# A nanobody against a Hyphomicrobiales phage tail assembly chaperone

The target was a phage tail assembly chaperone protein (E, or 41 or 14) from Hyphomicrobiales, possibly a single domain of it. Its binding site comprised a strand, a proline-rich loop leading into that strand, and a largely hydrophobic helical surface.

Target sequence: MAAWEDGKFKFHFDYEIEAHGEKVKEFVLREPNGADVISVGNPVQFDPISDPPRVLVDDKRMAAMISRLADVPPSSVAKLKPKDLISLGWHLTPFFMPV

Starting nanobody (VHH): EVQLLESGGGLVQPGGSLRLSCAASGFTFDDYTLSWVRQAPGKGPEWVSGIYMKIGLIYYADSVQGRFTISRDNSKNTLYLQMNSLRAEDTAVYYCARHTVVLDGWIFSPGPLESRGQGTLVTVSS

Structure prediction before any mutation:
Amino acid sequence: MAAWEDGKFKFHFDYEIEAHGEKVKEFVLREPNGADVISVGNPVQFDPISDPPRVLVDDKRMAAMISRLADVPPSSVAKLKPKDLISLGWHLTPFFMPV
Amino acid sequence: EVQLLESGGGLVQPGGSLRLSCAASGFTFDDYTLSWVRQAPGKGPEWVSGIYMKIGLIYYADSVQGRFTISRDNSKNTLYLQMNSLRAEDTAVYYCARHTVVLDGWIFSPGPLESRGQGTLVTVSS
């Protein structure tokens, strides 16, 4: 279960990942700010040619953003199963939209 | 049975405001993208604004950015469009539309239009 509480997002998974020498079953992410976007780049794009528009996620920038927001090494993000990485990335997308 | 029923249209002067409502029934919101589409006389349909319900992502066409606000009330199964600073060019029939959700990894696309309501007329004229 994933929810935002007190400016934090807890993302649970049903396996263990090593982060900072500890085994965890969740990542806790803070909300992004402007410095994060300047550092990593914007991970979300609209395709303006489509009608209605499509939403596109840059996987490398999103993975780097997750590492930064969760304060875990990139190697820990890389251990997420693909569906979990993609799901977590999509939960972050509203922060990177112009609205 | 899927139903989308728009309301709130009318005649308004330039610079005025209107709030459109779309009462929806017969489906679970989270499985779809909902949007407002408008069609001006003699023109093709133009997408205005949408919510990707599953992920809560909101976006707007450039022509309405900063003037229109889409919102929802899930307890009432209702989608809203607050239209401010209306211009003559906003004159159109406004439809509430439902699209299938198409998620392909890192690409989220509205699917083909599945349903729309009968529309509500907005006329902006002095």

All structures and binding outcomes described here were computed, and none was measured. Residues are numbered sequentially along each chain, without an antibody numbering scheme. Each trial made replacements in the template, meaning the best binder design up to that point.

In the starting model, the binder's CDR3 ran along the target strand from R54 to V57 and also touched target W90. CDR2 met target F46, P53, W90, T93, M97 and V99, while the binder's framework residue W47 rested against target P52 and P53.

## CDR2 and the center of CDR3

In trial 1, the Y52M variant was predicted to bind worse than the template. Binder Y52, in CDR2, had no consistent contact with the target, yet with methionine there the nanobody could not be placed reliably. The starting contacts did not explain this loss.

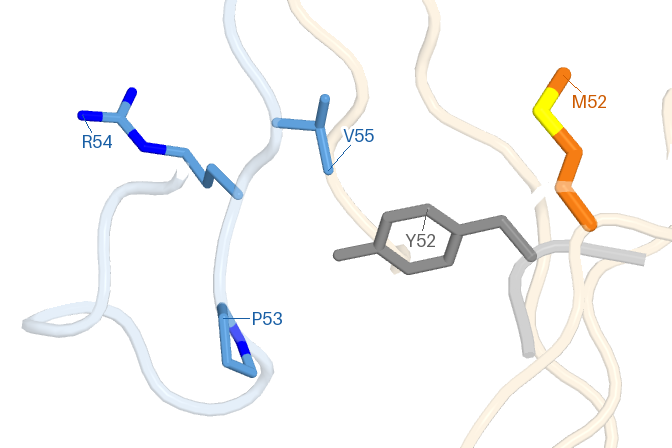
Y52M near target P53, R54 and V55, with the old side chain in gray, the new one in orange and target residues in blue. These views use one predicted model apiece and draw its polar contacts as dashes; the text goes by what most predictions agree on, which may be fewer bonds.

With W106T in place in trial 2, modelled binding weakened. Binder W106, in CDR3, had made a backbone hydrogen bond with target V57 and packed against target V57, D59, M62, L85, I86 and G89. The variant had no dependable binding mode, probably because a small, polar threonine could not cover the surface that the broad indole ring had.

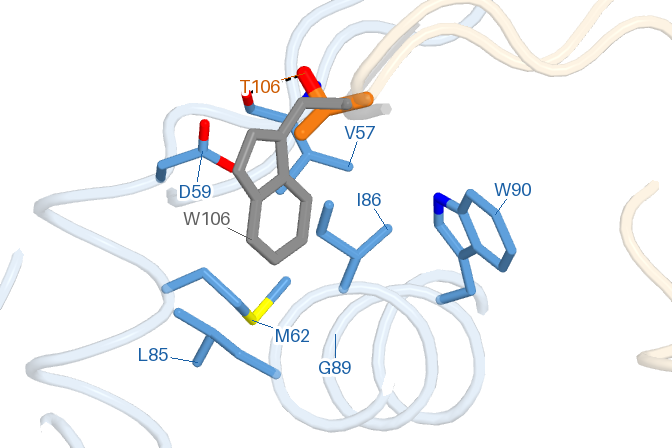
W106T with target V57, M62, L85, I86 and W90.

Trial 3 tried W106L, a probable impairment by the calculation. Leucine kept the position hydrophobic, but no convincing complex emerged. This suggested that the patch around target M62, L85 and I86 needed the size or flat shape of tryptophan as well as a nonpolar partner.

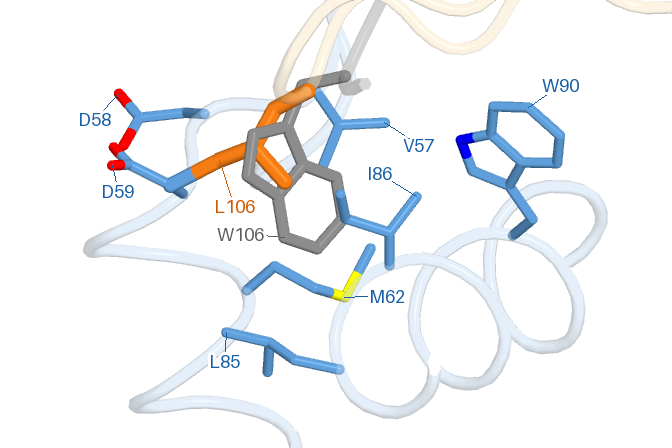
W106L with target V57, D59, M62, L85 and I86.

According to the prediction for trial 4, the W106Y/P110T variant bound less well than the template. Tyrosine offered a smaller, more polar ring, while threonine displaced the CDR3 proline that had rested on target P52. The binder's placement became uncertain, and either replacement could have been responsible.

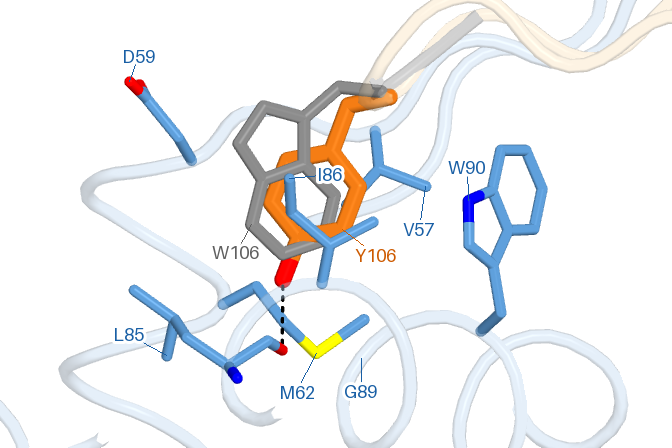
W106Y with target V57, M62, L85, I86 and W90.

Carrying I55F/F108W in trial 5, the binder was expected to hold the target more weakly. Binder I55 in CDR2 and F108 in CDR3 had both leaned on target W90, and F108 had also packed against target V55 and bonded to its backbone. No clear orientation survived. Enlarging both side chains may have crowded the space around that tryptophan.

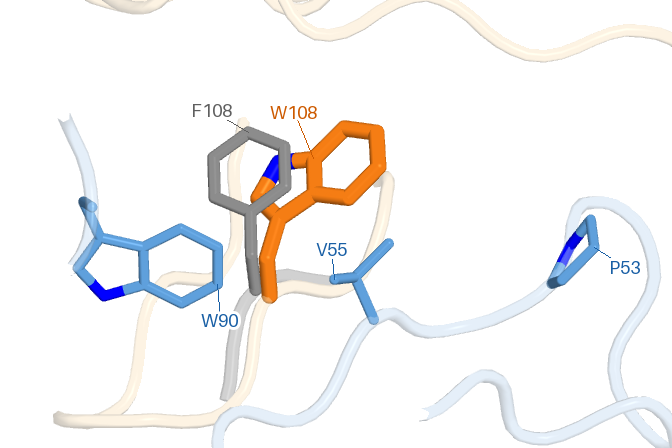
F108W with target P53, V55 and W90.

Trial 6 introduced L103M/F108L, a probable improvement in computed binding. Both CDR3 positions still touched target W90, and binder L108 kept the backbone hydrogen bond to target V55, though it no longer packed against that residue. Elsewhere, binder W47 gained target D51 and binder Y59 gained target P52. The new side chains may have fitted more comfortably around the tryptophan, but their contributions could not be separated. Both entered the template.

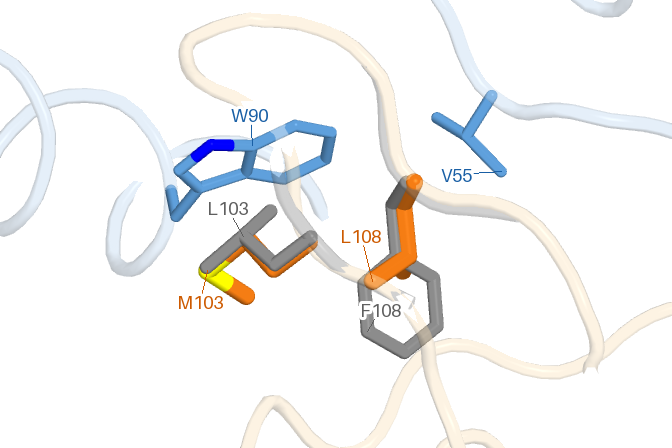
L103M and F108L with target V55 and W90.

In trial 7, the G105P variant was predicted to bind far worse than this new template. The backbone of binder G105, in CDR3, had formed a hydrogen bond with target W90, and the variant gave no trustworthy complex. Proline restricts backbone angles and lacks an amide hydrogen, so it plausibly distorted the loop just ahead of binder W106.

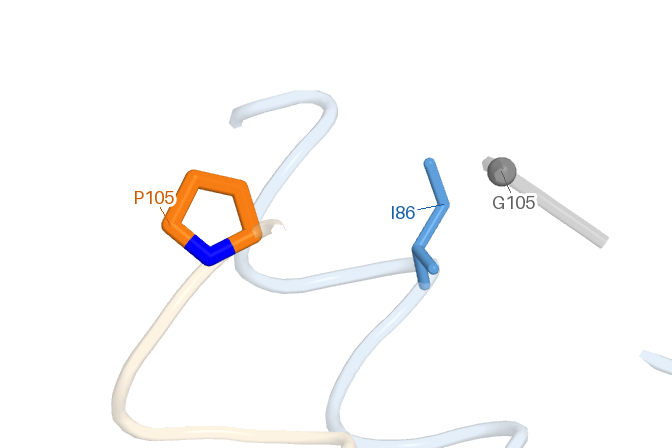
G105P laid onto the earlier design's pose, with target I86.

## The CDR2 flank and the CDR3 backbone

With Y52T/I55L in trial 8, modelled binding fell sharply. In the current template, binder Y52 made a hydrogen bond to the backbone of target P53 and lay against target V55, while binder I55 still met target W90. The variant could not be positioned with confidence. Threonine was probably too short to reproduce the tyrosine's contacts, although this trial alone could not apportion the loss.

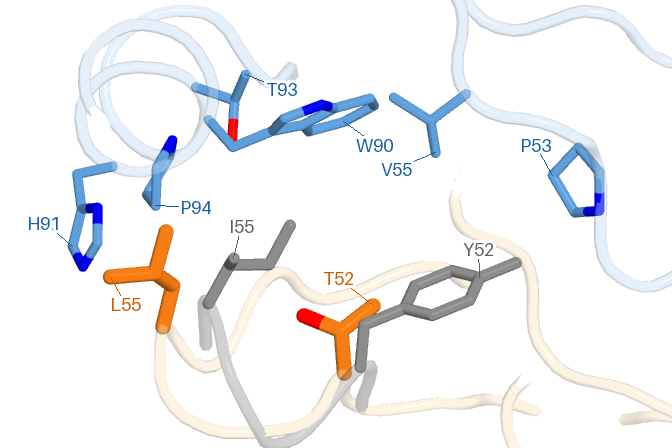
Y52T and I55L laid onto the earlier design's pose, with target P53, V55, W90 and T93.

Trial 9 brought I58L/Y59R, computed as a likely impairment. Binder I58 had only grazed target F46, whereas binder Y59 had packed against target F46, P52 and P53. Aromatic rings sit well on proline and phenylalanine, so a flexible, charged arginine may have suited that patch poorly. The variant yielded no reliable structure in which to check this.

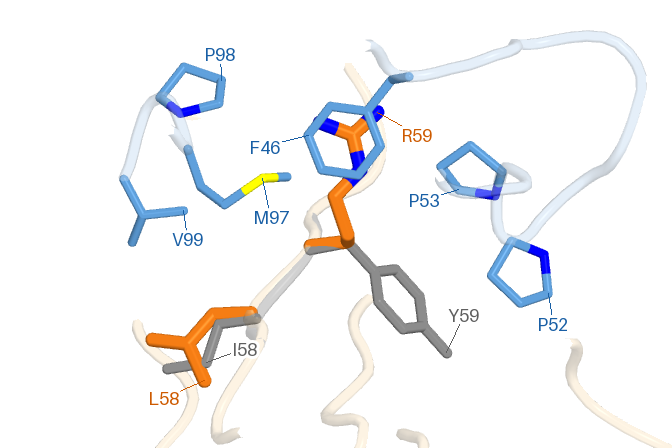
I58L and Y59R laid onto the earlier design's pose, with target F46, P52, P53 and M97.

The prediction for trial 10 had the Y59P/S109R variant binding worse than the template. Proline removed the same aromatic ring and constrained the CDR2 backbone. In CDR3, arginine put a positive charge where binder S109 had touched target R54, itself positive. Either could account for the lack of a well-defined complex.

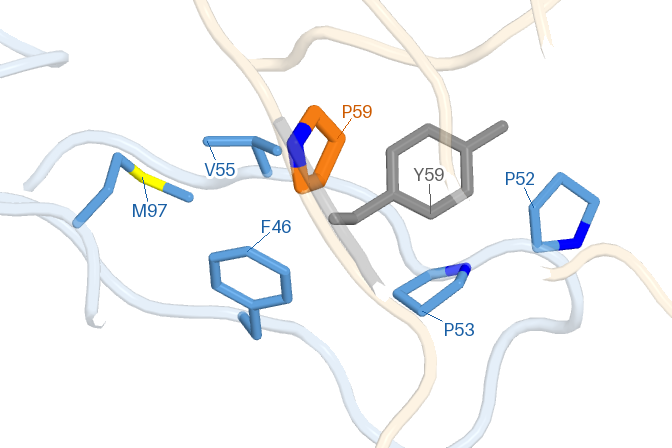
Y59P with target F46, P52, P53, V55 and M97.

With I58L/G105A in trial 11, the binder was expected to bind about as well as before. Binder residue 58 stayed peripheral, brushing target V99 instead of F46, and binder A105 retained the backbone hydrogen bond to target W90. Position 105 apparently had room for a methyl group, at least in this pairing. Neither replacement was carried forward.

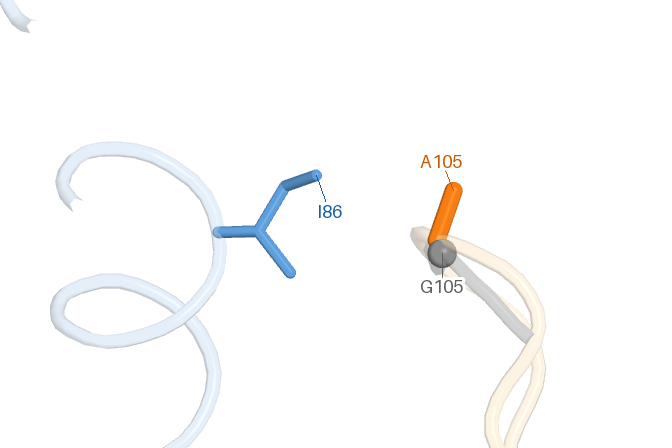
G105A with target I86.

## Around target P52 and W90

Trial 12 made T33V/M53G, a probable gain in predicted binding. Neither original residue had a persistent target contact. Binder V33, in CDR1, now met target P52, while binder G53 in CDR2 still had no steady partner. Binder L108 picked up packing with target V55 and binder P110 with target P53, and binder Y59 lost target P52. Exchanging a hydroxyl for a methyl may have suited the proline ring, or glycine may have let CDR2 relax. The pair joined the template.

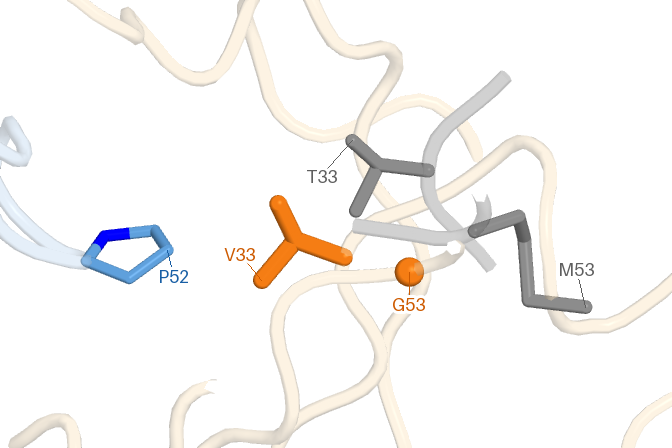
T33V and M53G with target P52.

In trial 13, the V33I/H99Y variant was predicted to bind better than the template. Both binder positions, in CDR1 and CDR3 respectively, touched target P52 before and after, so the larger side chains plausibly enclosed that proline more fully. Target P53 gained a contact from binder W47 and lost one from binder P110. Both replacements were kept, with their individual effects unknown.

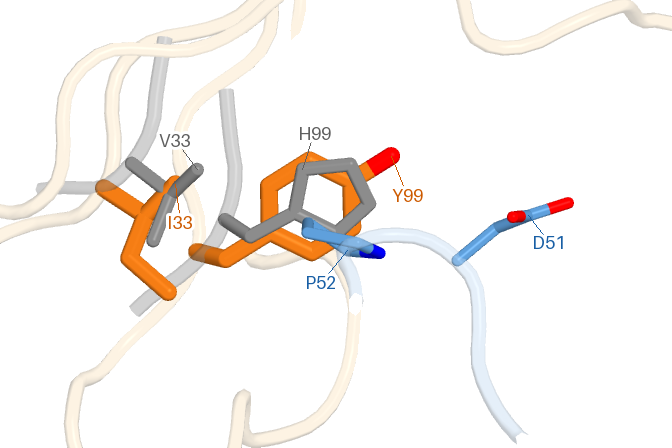
V33I and H99Y with target D51 and P52.

With I55L alone in trial 14, modelled binding improved. Leucine lay against target W90 as isoleucine had, and nearby binder L57 gained target P94 while leaving target F46. Moving the side-chain branch away from the backbone may have eased CDR2 against the helix. The result also pointed to Y52T as the likelier cause of the loss in trial 8, although the template had changed since then. I55L was retained.

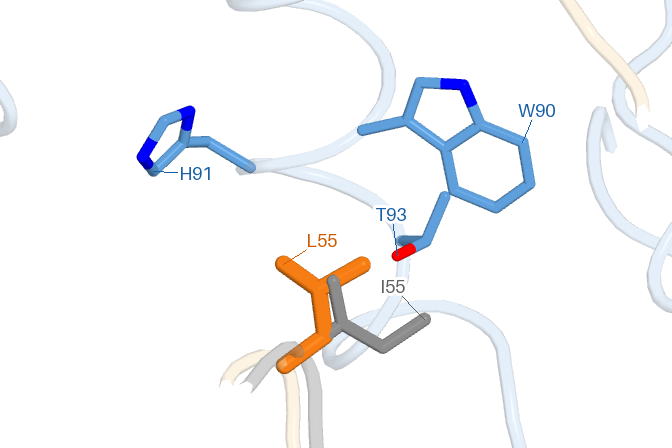
I55L with target W90, H91 and T93.

## The helical surface, strand and proline loop

Trial 15 tested W106M/P110V, a large impairment by the calculation. Binder W106 had still covered the patch around target M62, L85 and I86, and binder P110 had touched target P52 and R54. No credible binding mode remained. Methionine probably could not stand in for the indole, in keeping with the other replacements there, though losing the rigid proline may also have mattered.

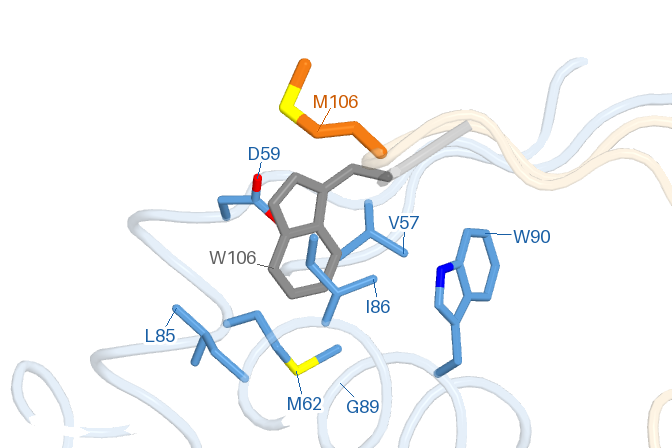
W106M with target V57, M62, L85, I86 and W90.

According to the prediction for trial 16, the L57E/I107W variant bound far worse than the template. Binder L57 had nestled among target V55, T93, P94 and M97, and binder I107 had lain on target L56. The variant's position was unresolved. Burying a carboxylate in that mostly nonpolar patch would be costly, and a bulky tryptophan might also have disturbed the pairing of CDR3 with the strand.

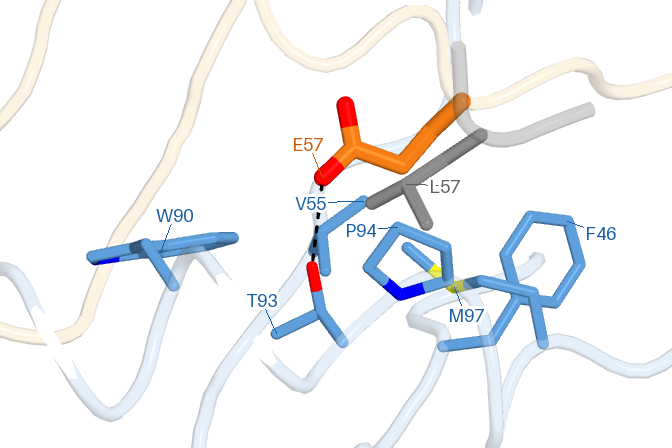
L57E with target V55, T93, P94 and M97.

With Y99R/S109L in trial 17, the binder was expected to bind much more weakly. Binder R99 still touched target P52, and binder L109 still touched target R54. However, binder I33 lost target P52, binder W47 lost target D51 and binder Y52 lost target F46, while binder Y59 gained target M97. The pair seemed to loosen the fit around the proline loop even though each position kept its own partner.

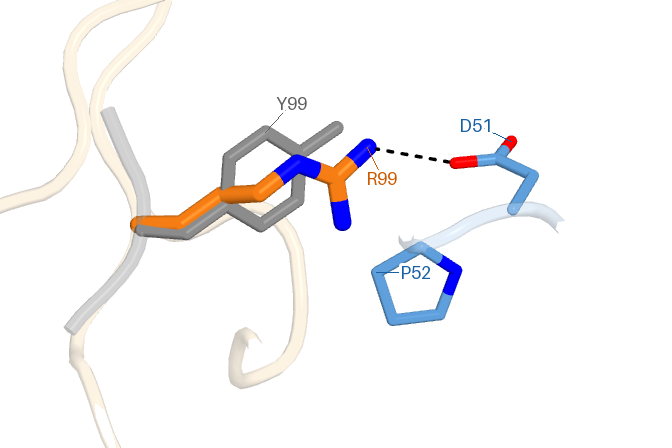
Y99R with target D51 and P52.

## The interface as a whole

The best design was the template from trial 14, carrying T33I/M53G/I55L/H99Y/L103M/F108L relative to the start. It was predicted to bind far better than the starting nanobody, and its interface was modelled with confidence.

Final sequence: EVQLLESGGGLVQPGGSLRLSCAASGFTFDDYILSWVRQAPGKGPEWVSGIYGKLGLIYYADSVQGRFTISRDNSKNTLYLQMNSLRAEDTAVYYCARYTVVMDGWILSPGPLESRGQGTLVTVSS

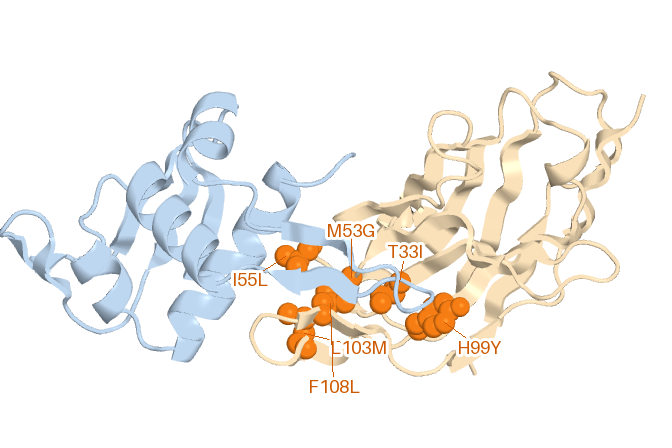
The whole final complex, with the target in pale blue, the binder in pale orange and side chains that differ from the start as orange spheres.

The predictions favored a CDR3 that paired with the target strand, through backbone hydrogen bonds from binder W106 and L108 to target V57 and V55. Tryptophan at binder position 106 was preferred to threonine or leucine, and paired replacements containing tyrosine or methionine there also fared worse. Binder position 105 accepted glycine or alanine, but proline was strongly disfavored.

Around target W90, the favored binder side chains were medium-sized and nonpolar: L55, M103 and L108. Of these, only I55L was tested alone. Around target P52 and P53, the preferred arrangement combined binder I33 with the rings of binder W47, Y52, Y59, Y99 and P110. Binder L57 covered the patch by target T93, P94 and M97.

The models argued against shrinking binder W106, giving up binder Y52, or enlarging binder positions 55 and 108 together. Every variant with a charged residue at binder position 57, 59, 99 or 109 also lost ground, although each carried a second replacement. Overall, the predictions favored preserving the strand pairing and the tryptophan and tyrosine contacts while making modest, mostly hydrophobic adjustments around target P52 and W90.